# Editing a minibinder against the bacterial UPF0235 protein HT051_01075

The starting design was an 86-residue helical minibinder modelled against the bacterial UPF0235 protein HT051_01075. Every structure and binding outcome described here was computed, and nothing was measured.

Target sequence: MLAVRLTPKSSRDGVDGAELHGEETYLKARVRALPSEGAANKALEKLIAKWLRVPGSSVSVAQGGKSRLKQVKIDGDPEELASKIEALLAS

Starting binder: GEEEEEEEDDLEEYEVNLKPFNKLLRRLKKKKKGGRKISQEDYIDYVLLEYILRRMLRKLRKSGKGNKSLIKRIKKYLKKLRAAFQ

Folding the sequences together gives this model.
């Protein structure tokens, strides 16, 4: 599971890096979609899939509901996914 | 400097912010001793924490508040994290 802190109703879709929130680490993401649970979650799934270059069907918001703090399930090779995230955050 | 009182308060604040790092290190040590594989979550946590720690280093160096002990500690955490992944 990938923990994401999501900002909906943003001027753009994108990943802004990572931050600490309490005792947990989160990927920071923003989407243009409105904050309604369904719209924002679908937009986040698409954003993460595009960002990591993985199939959209392999990415789903597993938990988060109304919360800005989402848990995103990503199917795939753990080492490959981490490598992609590391490279994307380093740029 | 001699900001031991102020630095202790600042370090305490920053130490609270580093709890996820220590949690990951403990988790990785347990898995290494138990012969368990590193999970996808562990890999992701490593990458996110490394990014966060490097950003903290950048901010602390710019502050000029005499945060050298905290900077050294964060650098040590980065080394420990890398070593845990080999």
């Amino acid at each position: 599971m990938l923990a994401v802190r999501l900002t909906p109703k943003s001027s753009r879709d994108g990943v802004d890096g990572a931050e600490l929130h309490g005792e947990e680490t989160y990927l920071k993401a923003r989407v243009r979609a409105l904050p309604s649970e369904g719209a924002a979650n679908k937009a986040l799934e698409k954003l993460i899939a595009k960002w990591l270059r993985v199939p959209g069907s392999s990415v789903s918001v597993a938990q988060g509901g109304k919360s800005r703090l989402k848990q995103v399930k990503i199917d795939g090779d753990p080492e490959e996914l981490a490598s992609k995230i590391e490279a994307l955050l380093a740029s | 400097g001699e900001e031991e009182e102020e630095e202790e308060d600042d370090l305490e604040e920053y130490e609270v912010n580093l709890k996820p790092f220590n949690k990951l290190l403990r988790r990785l040590k347990k898995k290494k001793k138990g012969g368990r594989k590193i999970s996808q979550e562990d890999y992701i946590d490593y990458v996110l924490l490394e990014y966060i720690l490097r950003r903290m280093l950048r901010k602390l160096r710019k502050s000029g508040k005499g945060n050298k002990s905290l900077i050294k500690r964060i650098k040590k955490y980065l080394k420990k994290l890398r070593a845990a992944f080999q």

The binder's second helix supplied most of the interface. Its Tyr43, Ile44 and Val47 lay against a target helix bearing Pro78, Ala82 and Ile85, while its Gln40 hydrogen-bonded to the backbone of target Ile74. Farther along, binder Leu48, Leu49, Tyr51 and Ile52 covered the target strands around Ala18 and Thr25. From the binder's first helix, Lys19 and Pro20 met the target loop at Glu23.

## N17Y and V47A

The first mutant changed binder Asn17, which grazed target Leu20, and binder Val47, which rested against target Ala82, Ile85 and Glu86. The prediction was no change in binding from the starting design.

Tyr17 made fuller contact with Leu20, Ala47 lost Ala82, and binder Glu50 settled against Glu86. A gain and a loss may have cancelled, or both may have been minor. Neither edit was kept.

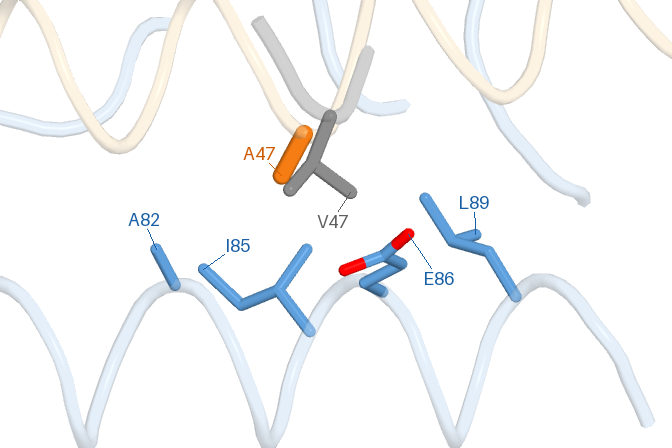
V47A beside target Ala82, Ile85, Glu86 and Leu89, with the old side chain gray, the new one orange and target residues blue. Throughout, dashed lines are the polar contacts of just the one model drawn; the discussion ignores those that don't recur across predictions.

## Y43L, E50A and I52V

Binder Tyr43 touched target Pro78, Glu79 and Ala82, and binder Glu50 sat near the similarly negative target Glu86. Binder Ile52 covered target Ala18, Glu19, Leu20 and Thr25. Together, the edits were predicted to be affinity-neutral.

Leu43 kept the same neighbours, Ala50 made no lasting contact, and Val52 reached only Ala18 and Glu19. Any relief of charge repulsion was perhaps small or offset by lost packing. The starting design stayed.

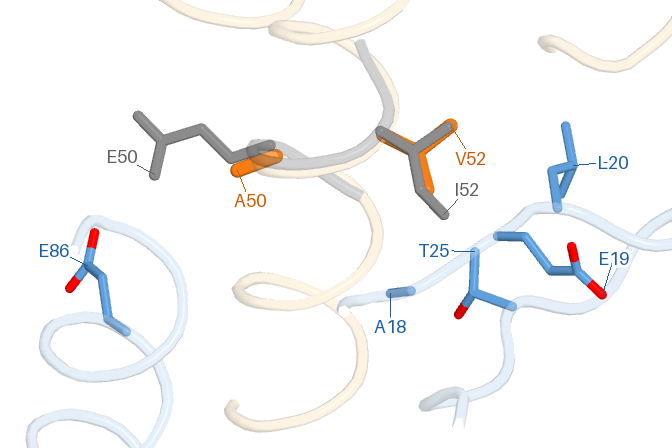
I52V and E50A with target Ala18, Glu19, Leu20, Thr25 and Glu86.

## K19R

Binder Lys19, which leaned on target Glu23, became arginine. The modelling suggested that this did not affect recognition of the target.

Arg19 preserved the positive charge but only brushed Glu23, so close packing there probably mattered little. The edit was dropped.

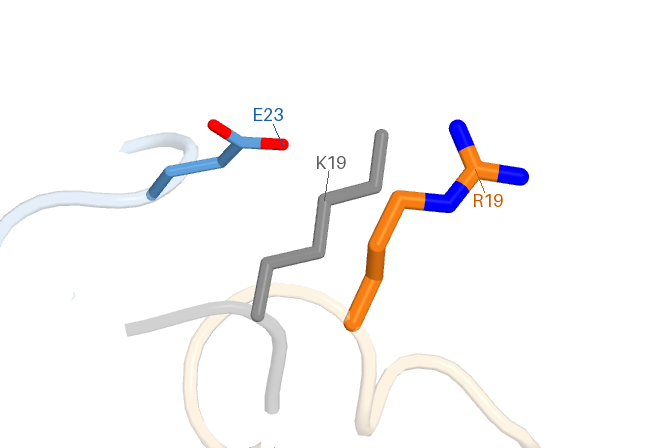
K19R beside target Glu23.

## V16N, Y43L and I44F

Binder Val16 had no lasting target contact, Tyr43 lay on the target helix, and Ile44 touched target Leu2 and Ile85. With these edits, the binder was expected to bind more avidly than the starting design.

Phe44 retained both contacts and added target Met1, Leu81 and Ala82. Leu43 kept tyrosine's partners, and Asn16 grazed target Leu20. The larger aromatic side chain plausibly filled a hydrophobic space between the target's N-terminus and helix, although I44F was never tested alone. All three edits were carried forward as the best design so far.

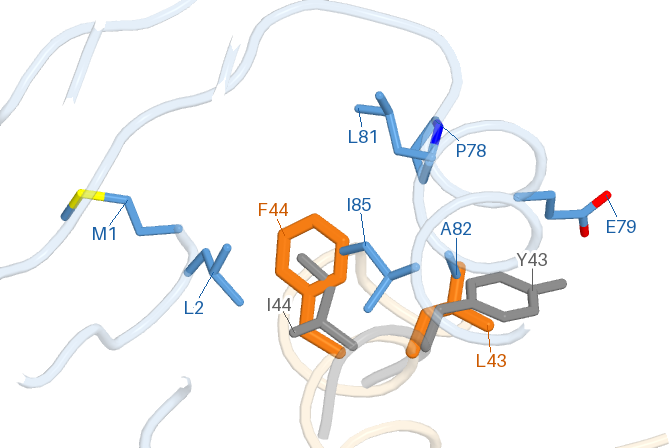
I44F and Y43L with target Met1, Leu2, Pro78, Glu79, Leu81, Ala82 and Ile85.

## L70T

Leu70, in the binder's third helix, had no persistent target contact. With threonine there, the modelled complex appeared about as stable as that of the best design so far.

Thr70 also stayed off the interface. A salt bridge appeared elsewhere, between binder Lys23 and target Glu24, without evident benefit. Leucine was retained.

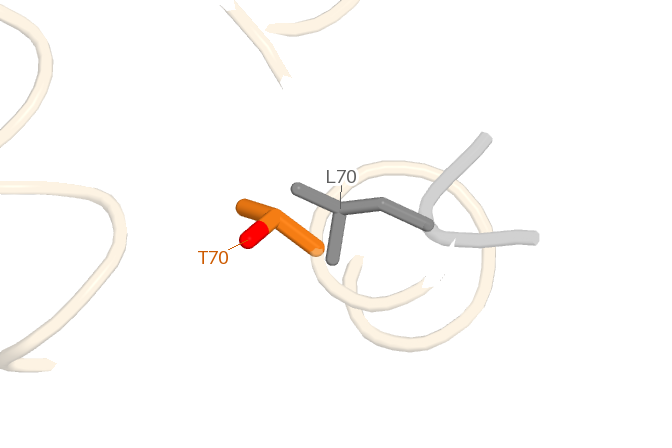
L70T, with no target residue near enough to be drawn.

## K23R

Lys23, in the binder's first helix, lacked a regular target partner in the best design so far. When K23R was introduced, predicted binding held steady.

Arg23 lay against target Glu23, forming a salt bridge and a hydrogen bond to its backbone. Such polar contacts must repay the cost of displacing water and restraining a flexible side chain, which may explain the lack of gain. The edit was not kept.

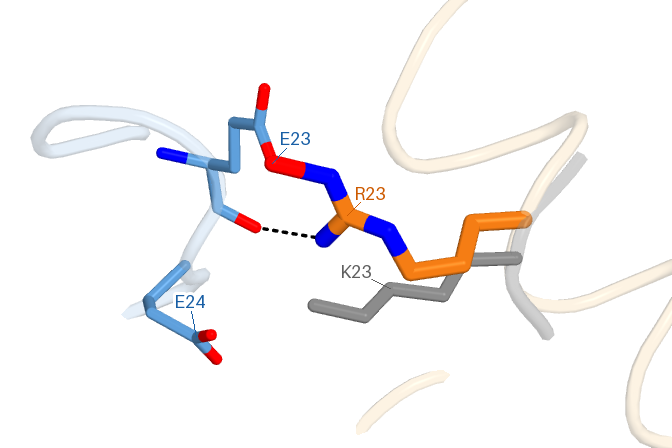
Binder K23R with target Glu23 and Glu24.

## N17Q, Q40E and V47A

Binder Asn17 grazed target Leu20, binder Gln40 met target Pro78 and the Ile74 backbone, and binder Val47 sat on the target helix. This mutant showed no predicted change from the best design so far.

Gln17 pressed against Leu20, Glu40 hydrogen-bonded to the backbone of target Met1 instead of Ile74, and Ala47 again lost target Ala82 as binder Glu50 met target Glu86. These exchanges may have roughly balanced, and none was adopted.

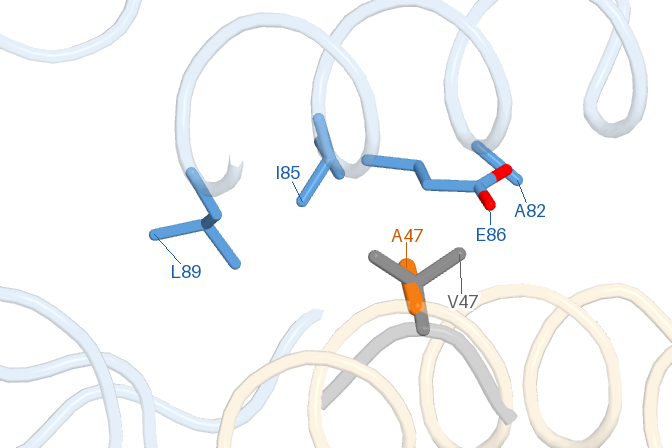
V47A with target Ala82, Ile85, Glu86 and Leu89.

## R82V

Arg82, in the binder's third helix, made no sustained target contact. Replacing it with valine was computed to be affinity-neutral.

Val82 made none either, consistent with a position outside the interface. Arginine stayed.

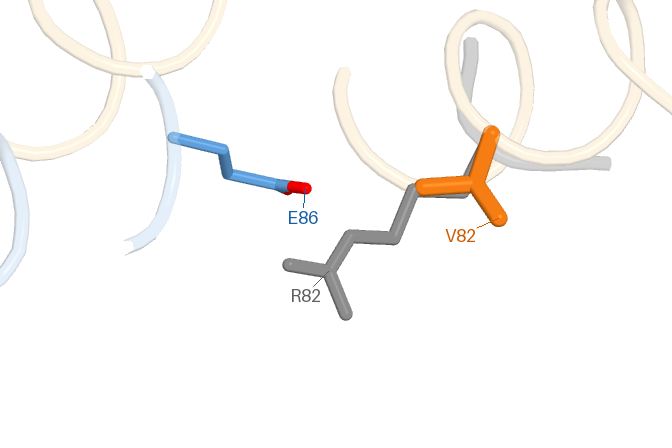
Binder R82V with target Glu86.

## E41Q, L43Y and Y46F

Binder Glu41 and Tyr46 lightly touched target Met1 and Glu86, respectively, while binder Leu43 lay on the target helix. The modelling suggested that editing all three left recognition unaffected.

Gln41 hydrogen-bonded to the Met1 backbone, Tyr43 kept leucine's neighbours, and Phe46, lacking the hydroxyl, lost touch with Glu86. The new hydrogen bond apparently offered too little in this combination, and the mutant was set aside.

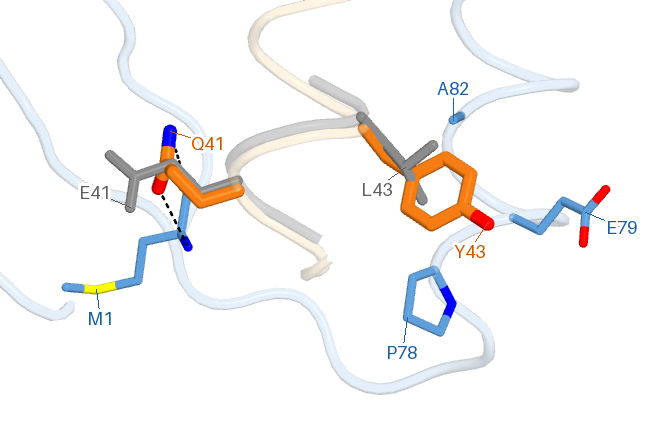
L43Y and E41Q with target Met1, Pro78, Glu79 and Ala82.

## L43Y

Binder Leu43, resting on target Pro78, Glu79 and Ala82, reverted to tyrosine on its own. This mutant was expected to bind as avidly as the best design so far.

Tyr43 covered the same patch. Because either residue served, the earlier gain more likely came from I44F or V16N, with the contacts pointing to I44F. Leu43 remained.

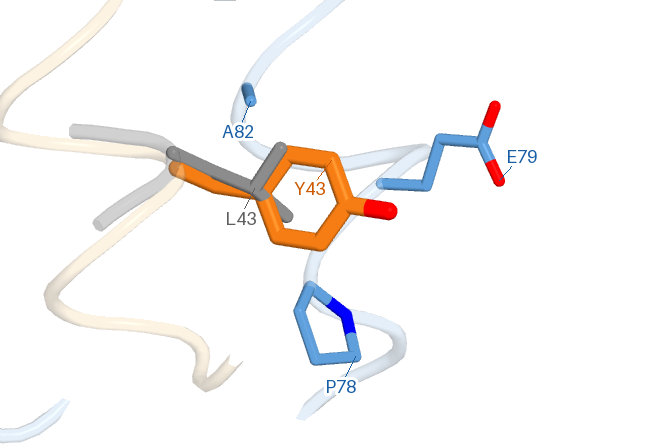
L43Y with target Pro78, Glu79 and Ala82.

## I52T

Binder Ile52, spanning target Ala18, Glu19, Leu20 and Thr25, became the smaller, more polar threonine. The modelled complex appeared as stable as that of the best design so far.

Thr52 held only Ala18 and Glu19, and binder Lys23 bridged to target Glu24. Threonine shares isoleucine's branching near the backbone, which may have preserved enough of the fit. The edit was not retained.

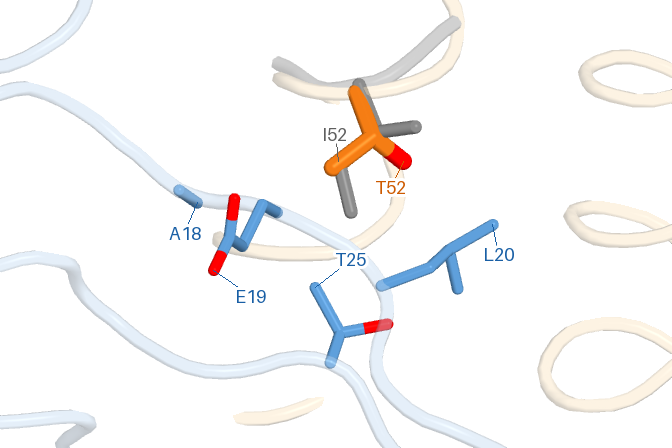
I52T with target Ala18, Glu19, Leu20 and Thr25.

## E41I and V47H

Binder Glu41 skimmed target Met1, and binder Val47 contacted target Ala82, Ile85 and Glu86. When E41I and V47H were introduced into the best design so far, predicted binding declined.

Ile41 still only skimmed Met1, while His47 lost Ile85, a contact that even alanine had kept. The bulkier, polar histidine probably suited this hydrophobic spot poorly, though E41I could have contributed. Both edits were discarded.

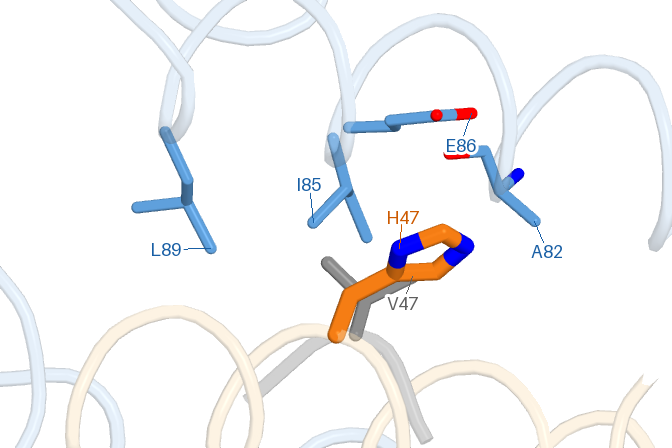
V47H with target Ala82, Ile85, Glu86 and Leu89.

## F44I, L48F and I52D

Binder Phe44 sat between the target's N-terminus and helix. Binder Leu48 covered target Ala18, Thr25, Tyr26 and Leu27, with binder Ile52 alongside on the strands. The prediction was a large regression from the best design so far.

The binder could no longer be placed reliably, so no contacts explain the result. Shrinking residue 44, enlarging residue 48 and putting a charge at 52 could each have disturbed hydrophobic packing. None was carried forward.

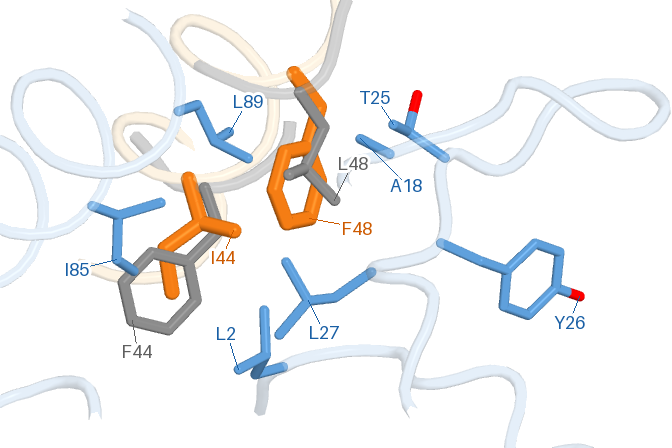
L48F and F44I with target Leu2, Ala18, Thr25, Tyr26, Leu27, Ile85 and Leu89.

## E50R and I52L

Binder Glu50 faced the negative charge of target Glu86, and binder Ile52 lay across the target strands. This pair of edits was predicted to be affinity-neutral.

Arg50 formed a salt bridge with Glu86, and Leu52 kept all of isoleucine's partners. Water may have screened the charges enough that exchanging repulsion for attraction mattered little. Neither edit was adopted.

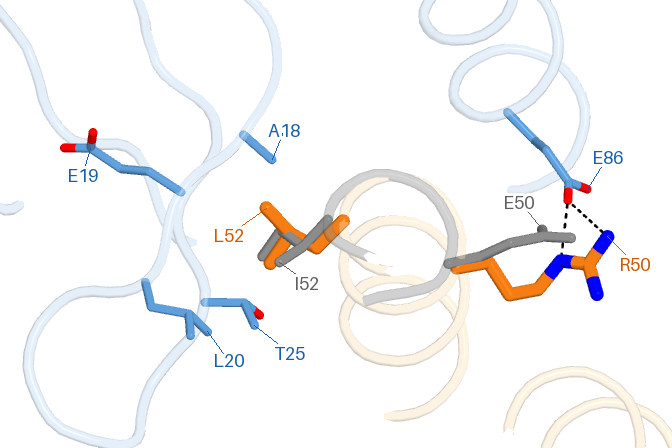
I52L and E50R with target Ala18, Glu19, Leu20, Thr25 and Glu86.

## L48V and E50Y

Binder Leu48 reached target Ala18, Thr25, Tyr26 and Leu27, while binder Glu50 neighboured target Glu86. The modelling suggested that these edits hindered recognition of the target.

Val48 retained only Thr25, and Tyr50 just brushed Glu86. Since other mutants had tolerated changes at position 50, the likelier cause was that valine was too short to cover the strands. The mutant was rejected.

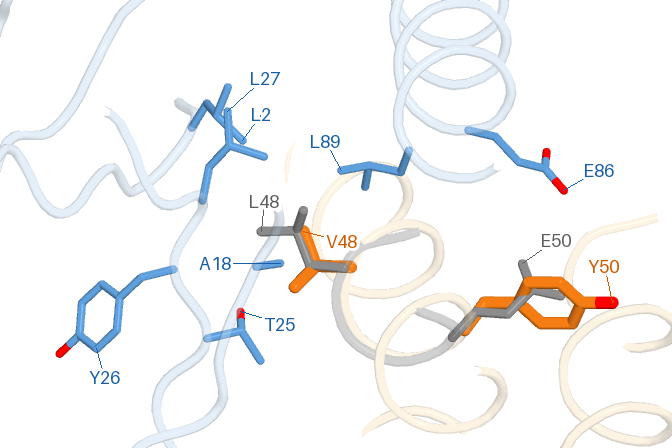
L48V and E50Y with target residues including Ala18, Thr25, Tyr26, Leu27 and Glu86.

## I52V

Binder Ile52, on target Ala18, Glu19, Leu20 and Thr25, was shortened to valine. The mutant was expected to bind about as avidly as the best design so far.

Val52 lost only Thr25, a contact that also seemed dispensable with threonine. Isoleucine stayed.

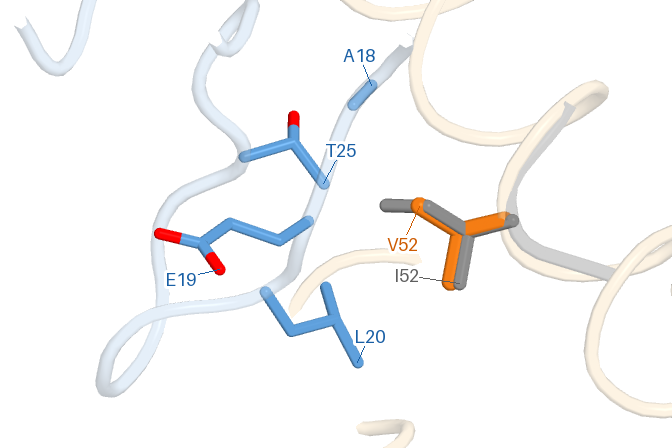
I52V with target Ala18, Glu19, Leu20 and Thr25.

## N17L and E41D

Binder Asn17 and Glu41 made only glancing contact with target Leu20 and Met1, respectively. Carrying N17L and E41D, the modelled complex appeared more stable than that of the best design so far.

Leu17 nestled against Leu20, and Asp41 hydrogen-bonded to the Met1 backbone. Binder Lys19 also met target Glu23, and binder Lys23 formed a salt bridge with target Glu24. A nonpolar partner for Leu20 and a shorter, less flexible hydrogen-bond acceptor may have helped. However, similar contacts had appeared in neutral mutants, so contacts alone do not explain the gain. Both edits were carried forward.

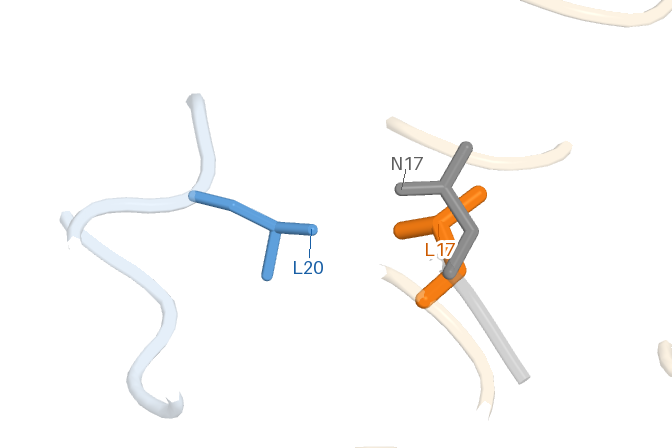
N17L beside target Leu20.

## L49A

Binder Leu49, which rested on target Thr25, was trimmed to alanine. When this edit was introduced into the best design so far, predicted binding improved.

Ala49 scarcely reached Thr25, but contacts shifted elsewhere. Binder Phe21 met target Leu20, binder Gln40 gained a hydrogen bond to the target Met1 backbone, and binder Phe44 regained target Ala82. Binder Leu17 and Lys19 lost their packing against target Leu20 and Glu23. Removing bulk may have let the helices settle into a better fit. The edit was kept.

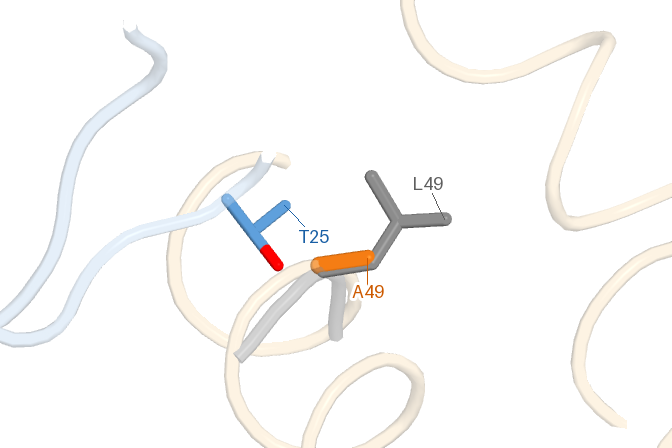
L49A beside target Thr25.

## The resulting design and what the predictions favor

The best design overall carried V16N, N17L, E41D, Y43L, I44F and L49A. It was predicted to bind far better than the start, with a confidently modelled interface.

Final binder: GEEEEEEEDDLEEYENLLKPFNKLLRRLKKKKKGGRKISQDDLFDYVLAEYILRRMLRKLRKSGKGNKSLIKRIKKYLKKLRAAFQ

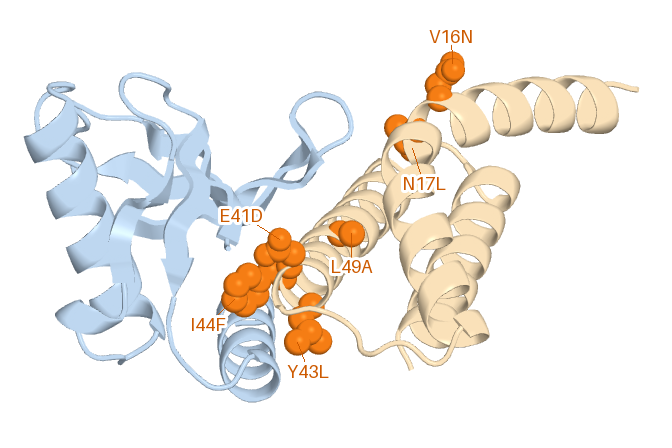
The whole final complex, with the target pale blue, the binder pale orange and side chains that differ from the start as orange spheres.

The predictions favor a hydrophobic face on the binder's second helix that spans the target's helix and strands. Its centre appears to want an aromatic Phe44 near target Leu2, Leu81 and Ile85, a small nonpolar residue at 47, and leucine's reach at 48. Small alanine is favored over leucine at 49, the only gain traced to a single edit. Position 43 accepts leucine or tyrosine, and 52 accepts isoleucine, leucine, valine or threonine.

Around this centre, the favored design has binder Gln40 and Asp41 hydrogen-bonding to target backbone, and it carries Leu17, whose benefit was never separated from that of Asp41. Binder Pro20, Phe21 and Tyr51 add packing but were never varied. Extra salt bridges to target Glu23, Glu24 or Glu86 brought no clear predicted gain. The predictions argue against histidine at 47, valine at 48, and the combination of Ile44, Phe48 and Asp52, although each warning rests on a mutant with several edits.